A tryptophan sits amid the helices of this site on the CdiI immunity protein domain-containing protein from Stenotrophomonas, where two loops of a nanobody (VHH) converge on it.

Target sequence: MIDFDESADVAKTLAWYMSSFFEGCEEGFVADFMVFCWQTLDPGSVAATDLRGDLFDACAGQLRELLQSVEETCGPWSPPAFWKRYIEWADYATLFSIEDQREFAQHDPGYIEPAFSVFAFTGGQEMRAEAMTVLAGCAASSTKRASYVRSVIESRLRVEAFAVRTR

Starting nanobody: EVQLVESGGGLVQPGGSLRLSCAASGFTFSKYGMSWVRQAPGKGLEWIGRILYSGITEYNPSLKSLVTISRDNSKNTLYLQMNSLRAEDTATYYCARNGPLSPFPDYWGQGTTVTVSS

This is the structural model for those sequences.
């Protein structure tokens, strides 16, 4: 399996996503593309990789377009719609209530990924079994989306171990 | 290695104010969001709020009027201003770094204890 999201060649990976995008709105692919663009724009990563300005602008423009369109294109409860709300919350503190996050996690039995966020938000109190299932699934994927989701779940588990030992 | 060292805790009277500091090192401070979290005796962790690398803040709604989070990137320092302190604000206060582009903490300091008592 080629690890497009772990490649140091942002230009090649972006071109692959854009060329494959013509195959329609495959919801997993669109979510992967959104998170790739989003993670590529991380200020720490930009500084560390000396990212070319035209690539930065291309990722930023593509992410902006996807954030504006995915609810209509893929539906308001789709994986891309979840990532739109999450990214806007993460980057701009736009409200994404725990109630809405729970609804995303429960709306479609085939899409439980949002449980990672409910689990982290509730301090590990909710959706632990679902989050562990999501975590196991991240091992099968090399996308930036899988890496990000894994990192959030693992970070929450480390915090739990700390809190139990100290309080 | 990431290090977060909180300071400024201590004994304070009800109604008083206190500013906590968190000295950060081992990472590029200006590129990360930061959080404050507290743990009252016998209780779980309670998120207080965060400040994004952009300076935008988000607060626990129940604490929004009582706290202010700020940062000084030139000093690699995060601040928590608390006003009108009450006995129930007695807790250990933790500075935390958020994960990259994350509203959630991924690394924690040792904590500083605030006791609000007559």
């Amino acid at each position: 399996m080629i690890d497009f999201d772990e490649s140091a060649d942002v230009a090649k990976t972006l071109a692959w996503y854009m060329s494959s995008f013509f195959e329609g709105c495959e919801e997993g692919f669109v979510a992967d593309f959104m998170v790739f663009c989003w993670q590529t724009l991380d200020p720490g990563s930009v500084a560390a990789t000396d990212l070319r300005g035209d690539l930065f602008d291309a990722c930023a423009g593509q992410l902006r377009e996807l954030l504006q369109s995915v609810e209509e294109t893929c539906g308001p409860w789709s994986p891309p719609a979840f990532w739109k709300r999450y990214i806007e919350w993460a980057d701009y503190a736009t409200l994404f209530s725990i109630e809405d996050q729970r609804e995303f996690a429960q709306h479609d039995p085939g899409y439980i990924e949002p449980a990672f966020s409910v689990f982290a938000f509730t301090g590990g109190q909710e959706m632990r079994a679902e989050a562990m299932t999501v975590l196991a699934g991240c091992a099968a994927s090399s996308t930036k989306r899988a890496s990000y989701v894994r990192s959030v779940i693992e970070s929450r588990l480390r915090v739990e171990a700390f809190a139990v030992r100290t309080r | 290695e990431v290090q977060l060292v909180e300071s400024g805790g201590g004994l304070v009277q009800p109604g008083g104010s206190l500013r906590l500091s968190c000295a950060a090192s081992g990472f590029t401070f200006s590129k990360y969001g930061m959080s404050w979290v507290r743990q009252a005796p016998g209780k779980g962790l309670e998120w207080i709020g965060r400040i994004l690398y952009s300076g935008i803040t988000e607060y626990n709604p129940s604490l929004k009027s009582l706290v202010t989070i700020s940062r000084d990137n030139s000093k690699n320092t995060l601040y928590l201003q608390m006003n009108s302190l009450r006995a129930e604000d007695t807790a250990t206060y933790y500075c935390a770094r958020n994960g990259p582009l994350s509203p959630f903490p991924d690394y924690w300091g040792q904590g500083t204890t605030v006791t609000v008592s007559s």

That tryptophan is the target's W89. The binder's R50 and E58 hydrogen-bond to it from CDR2, while P103 and F104 rest against it from CDR3. Numbering runs sequentially along each chain, without an antibody scheme. Every structure and every verdict on binding here comes from computation, not experiment. Each step alters the best design so far, called the parent.

Q: What do L52→S, L101→I and S102→I do to the starting nanobody?

A: The variant scores far below it. In the parent, L52 lies against the target's D91, L101 covers W38, Q39 and D42, and S102 grazes Y148 and V152. The variant cannot be placed reliably, so its contacts are unknown. Adjacent β-branched isoleucines may strain CDR3, but the loss of bulk at 52 could also matter.

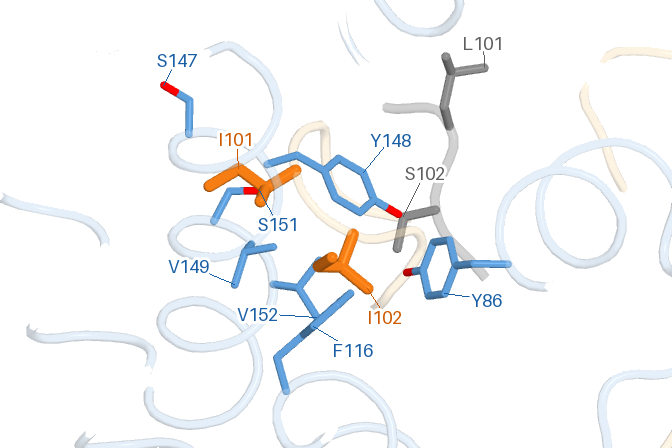
L101→I and S102→I are overlaid on the parent's pose near target Y86, Y148 and V152, with old side chains gray, new ones orange and target residues blue. The close-ups each come from a single predicted structure, whose polar contacts are dashed; the text goes by what most predictions agree on, which may be fewer bonds.

Q: How does the design fare with Y53→S and L101→R?

A: It comes out ahead in the prediction and becomes the parent. In CDR2, S53 gives up the tyrosine's contact with the target's P43. In CDR3, R101 loses the target's Q39 but keeps W38, D42 and the backbone hydrogen bond to Y148. It adds a salt bridge with D91 and a hydrogen bond to the W38 backbone. A positive charge in this acidic patch plausibly explains the gain, though neither substitution is tested alone.

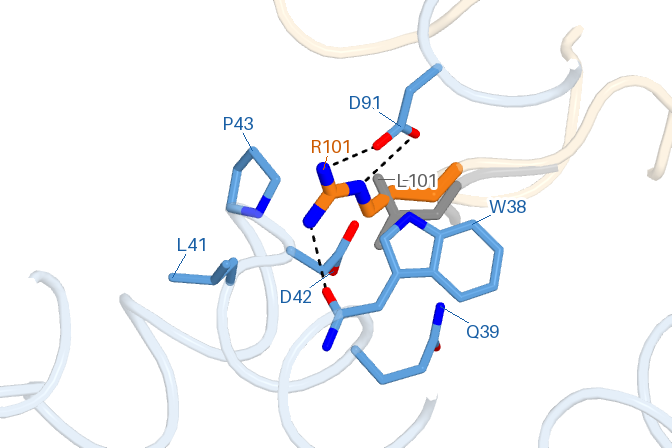
L101→R is shown with target W38, D42 and D91.

Q: What follows from S102→L, P103→L and D106→E, all in CDR3?

A: This variant falls far behind in the prediction, with no dependable binding geometry. The parent's P103 nestles against the target's Y86, W89 and A90, whereas S102 and D106 only skim the surface. Proline restricts the backbone, so its loss may unsettle the loop, and leucine at 102 may crowd the target's Y148 and V152.

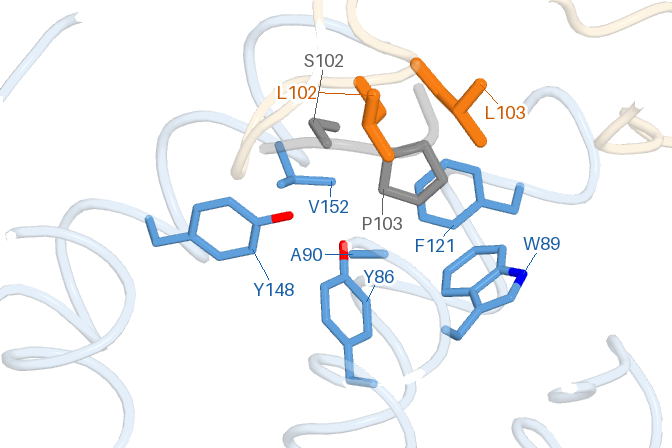
P103→L and S102→L appear beside target Y86, W89, A90 and Y148.

Q: Where do L52→E, E58→V and P105→K leave the design?

A: Far below the parent, and without a settled position on the target. L52 normally touches the target's D91 and Y92, E58 hydrogen-bonds to W89, and P105 brushes S155 and V159. Glutamate at 52 could be repelled by D91, and a valine side chain cannot make the bond to W89.

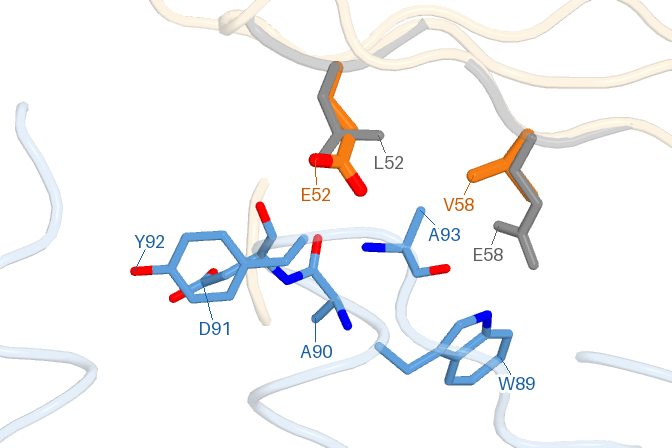
L52→E and E58→V are laid onto the parent's pose near target W89, D91 and Y92.

Q: What happens with L52→V, R101→I and F104→N?

A: The design scores far below the parent, and its placement is uncertain. The parent's F104 sits in a hydrophobic pocket formed by the target's Y86, W89, A120, F121 and V152, which a small, polar asparagine probably fills poorly. Isoleucine also lacks the charge that pairs with D91, and valine shortens the reach of position 52 toward D91 and Y92.

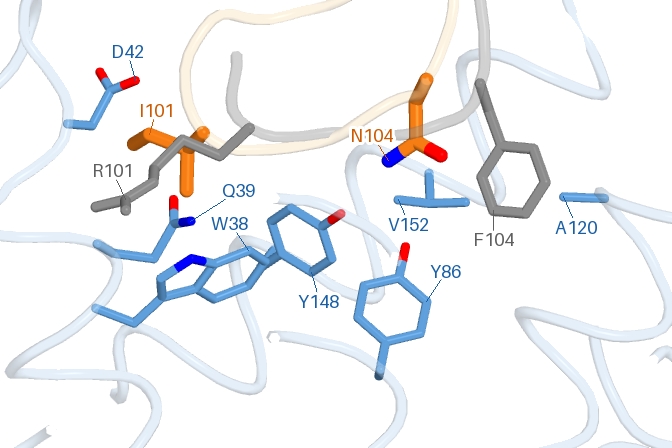
F104→N and R101→I are superposed on the parent's pose among target W38, D42, Y86 and V152.

Q: How do E58→V and P105→R compare with the parent?

A: They come out far behind in the prediction, yielding no trustworthy complex. L52 is intact this time, so changes at 58 and 105 suffice for a large drop. The cause may be the missing hydrogen bond to the target's W89, a long cation replacing a loop-shaping proline near S155 and V159, or both.

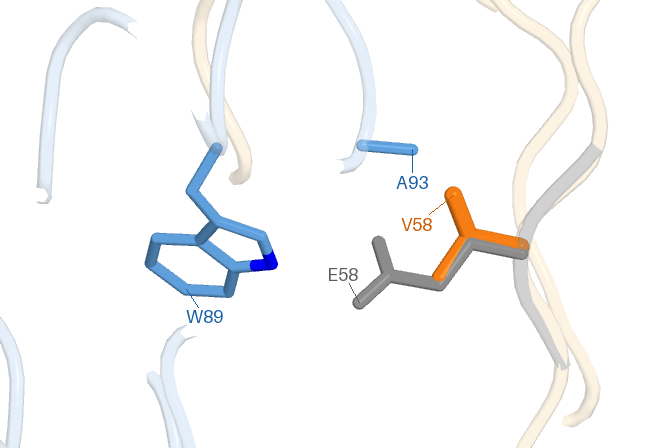
E58→V is overlaid on the parent's pose beside target W89 and A93.

Q: What is the effect of L52→Y with P103→Q?

A: The pair scores far below the parent, and no clear docking emerges. Glutamine puts a flexible, polar chain where proline's compact ring meets the target's Y86, W89 and A90. That echoes the earlier loss with P103→L, although tyrosine might also be too bulky beside D91 and Y92.

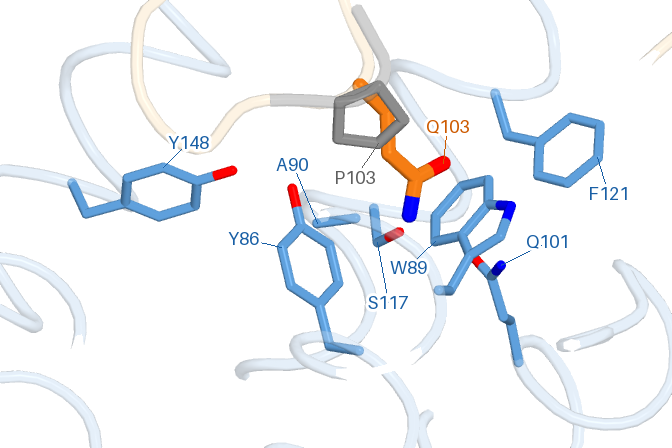
P103→Q is laid onto the parent's pose near target Y86, W89, A90 and F121.

Q: What about R50→H and L52→E, both in CDR2?

A: The prediction puts them far behind. The parent's R50 hydrogen-bonds to the backbone of the target's W89 and A90, which the shorter histidine probably cannot reach. Glutamate at 52 again brings negative charge toward D91. Both remain inferences, since the variant's contacts cannot be read reliably.

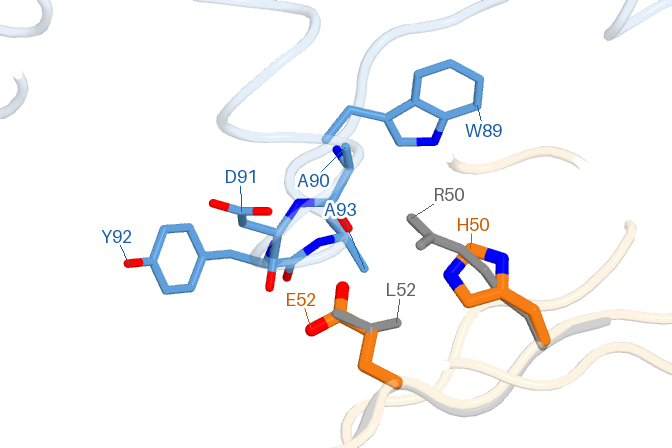
L52→E and R50→H are superposed on the parent's pose by target W89, A90, D91 and Y92.

Q: How does T57→P combined with R101→S perform?

A: It scores below the parent. S101 still touches the target's W38 and hydrogen-bonds to D42 and Y148, but the salt bridge with D91 is gone. In CDR2, P57 loses the threonine's faint contact with A93. Serine may be too short to fill its site, and proline may distort CDR2.

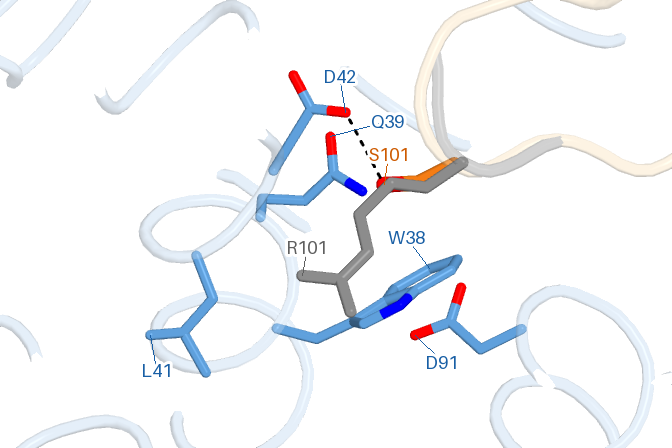
R101→S is shown among target W38, D42 and D91.

Q: What does pairing R101→N with F104→Y bring?

A: The design comes out far behind in the prediction, with no reliable fit to the target. Asparagine is short and uncharged, so it cannot replace R101's salt bridge with the target's D91. Tyrosine adds a hydroxyl to the ring that sits among the target's Y86, W89, A120, F121 and V152, and that largely nonpolar pocket may accept it poorly.

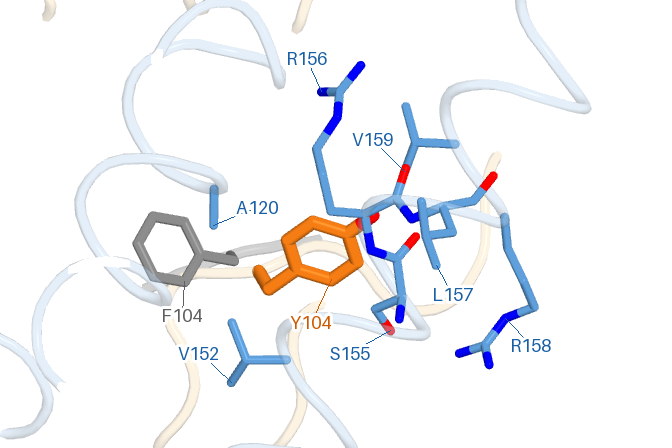
F104→Y is overlaid on the parent's pose near target A120, V152, S155 and V159.

Q: What comes of R101→F and S102→M?

A: The variant lands far below the parent. F101 spreads over the target's W38, L41, D42, P43 and D91, M102 presses against Y148, S151 and V152, and the binder's P100 now leans on D42. However, the salt bridge disappears and the binder's F104 loses the target's Y86. The added bulk may shift CDR3 in its seat, a reminder that more contact need not mean a better fit.

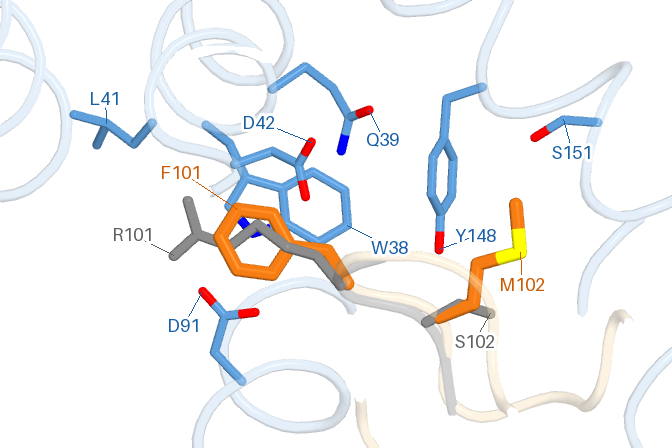
R101→F and S102→M appear with target W38, D42, D91, Y148 and S151.

Q: Where does a design with G33→S and R101→K rank?

A: About level with the parent, which stays in place. K101 retains the salt bridge with the target's D91 and the backbone bond to Y148, and lies along W38, L41 and D42, without arginine's bond to the W38 backbone. Position 33 in CDR1 makes no lasting contact either way. Elsewhere, the binder's K43 gains a backbone hydrogen bond to the target's R167, and L52 reaches A93. Lysine appears able to stand in for arginine.

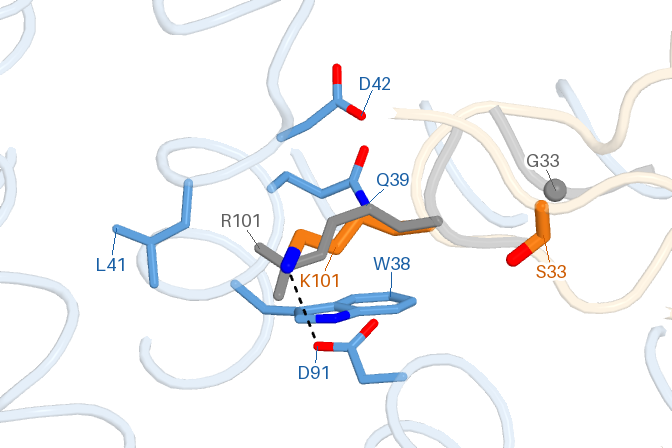
R101→K and G33→S are shown with target W38, L41, D42 and D91.

Q: What do L52→I, R101→H and F104→Y do together?

A: They come out far behind in the prediction. I52 keeps the target's Y92 but loses D91. H101 hydrogen-bonds to W38, D42 and D91 without forming a salt bridge. Y104 keeps the phenylalanine's pocket contacts and adds hydrogen bonds to S117. These contacts do not readily explain so large a drop, though burying a hydroxyl and losing a charge might cost more than the new bonds repay.

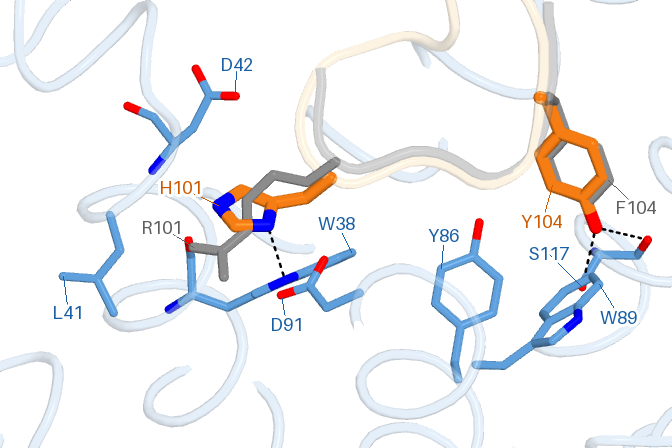
R101→H and F104→Y appear among target W38, D42, W89, D91 and S117.

Q: How does the design respond to K31→Y, P100→S and R101→L?

A: It scores above the parent, and all three substitutions carry forward. In CDR1, Y31 covers the target's P43 and G44, where lysine reaches only P43. S100, like the proline, just brushes D42 and Y148. L101 gives up the D91 salt bridge and lies against W38, Q39 and D42, keeping its backbone bond to Y148. An aromatic ring on the proline and glycine surface, or a more relaxed CDR3, may outweigh the lost charge, but these effects are not separated.

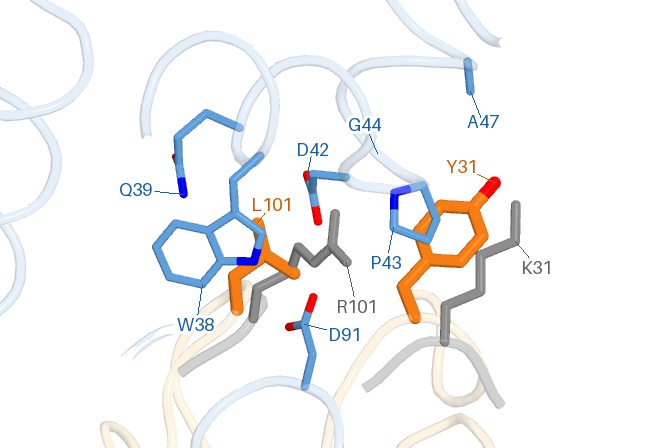
R101→L and K31→Y are shown with target W38, D42, P43, G44 and D91.

Q: What results from R50→L, L101→I and D106→E?

A: The variant scores far below the new parent and has no credible placement. Leucine cannot reproduce R50's hydrogen bonds to the backbone of the target's W89 and A90. Isoleucine, branching closer to the backbone than L101, may fit less well against W38, Q39 and D42. D106 has only a glancing contact with S155, and its part is unclear.

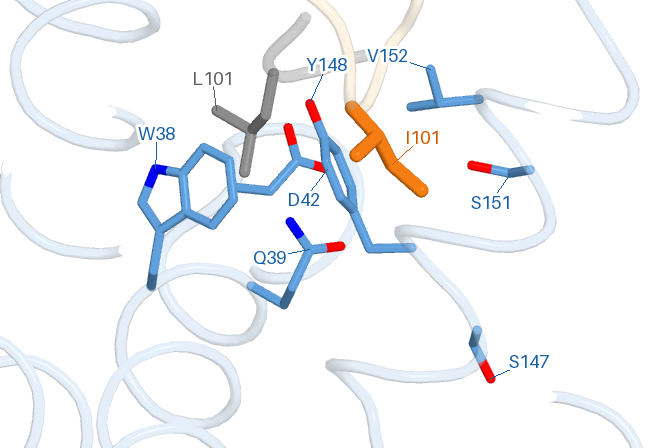
L101→I is overlaid on the parent's pose near target W38, Q39, D42 and Y148.

Q: What do G33→S and L101→K do in this background?

A: They come out ahead in the prediction and are both kept. K101 trades leucine's contact with the target's Q39 for a salt bridge with D91, retaining W38, D42 and the backbone bond to Y148. S33 still makes no steady contact, while the binder's own Q39, in the framework, gains a hydrogen bond to the target's T166. The restored charge pair is the likeliest explanation, though S33 could help indirectly.

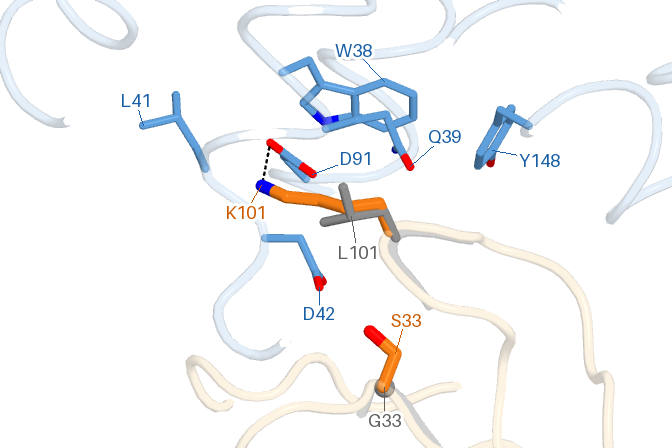
L101→K and G33→S appear beside target W38, D42, D91 and Y148.

This last design is the best overall and scores far above the start in the prediction. It differs from the start by K31→Y, G33→S, Y53→S, P100→S and L101→K.

Final nanobody: EVQLVESGGGLVQPGGSLRLSCAASGFTFSYYSMSWVRQAPGKGLEWIGRILSSGITEYNPSLKSLVTISRDNSKNTLYLQMNSLRAEDTATYYCARNGSKSPFPDYWGQGTTVTVSS

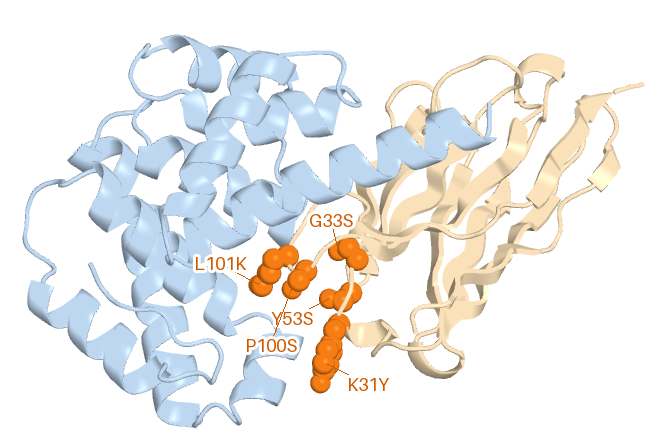
The whole final complex shows the target in pale blue and the binder in pale orange, with side chains that differ from the start as orange spheres.

The predictions favor a binder that serves both the aromatic and the acidic parts of this site. In CDR3, that means proline at 103 and phenylalanine at 104 against the target's Y86 and W89, a small serine at 102, and a long, positive side chain at 101 to pair with D91, although leucine is tolerated there. In CDR2, they favor arginine at 50 and glutamate at 58 for hydrogen bonds around W89, with leucine at 52 against D91 and Y92. The best design also lays Y31 over the target's P43 and G44, while framework L45, Y94 and W108 cover V159, F162 and A163.

The predictions disfavor negative charge at 52, isoleucine or a ring at 101, bulk at 102, polar groups at 104, and the loss of R50, E58 or the prolines at 103 and 105. Because every step combines substitutions, these are patterns across variants, and the cost of any one substitution remains an inference.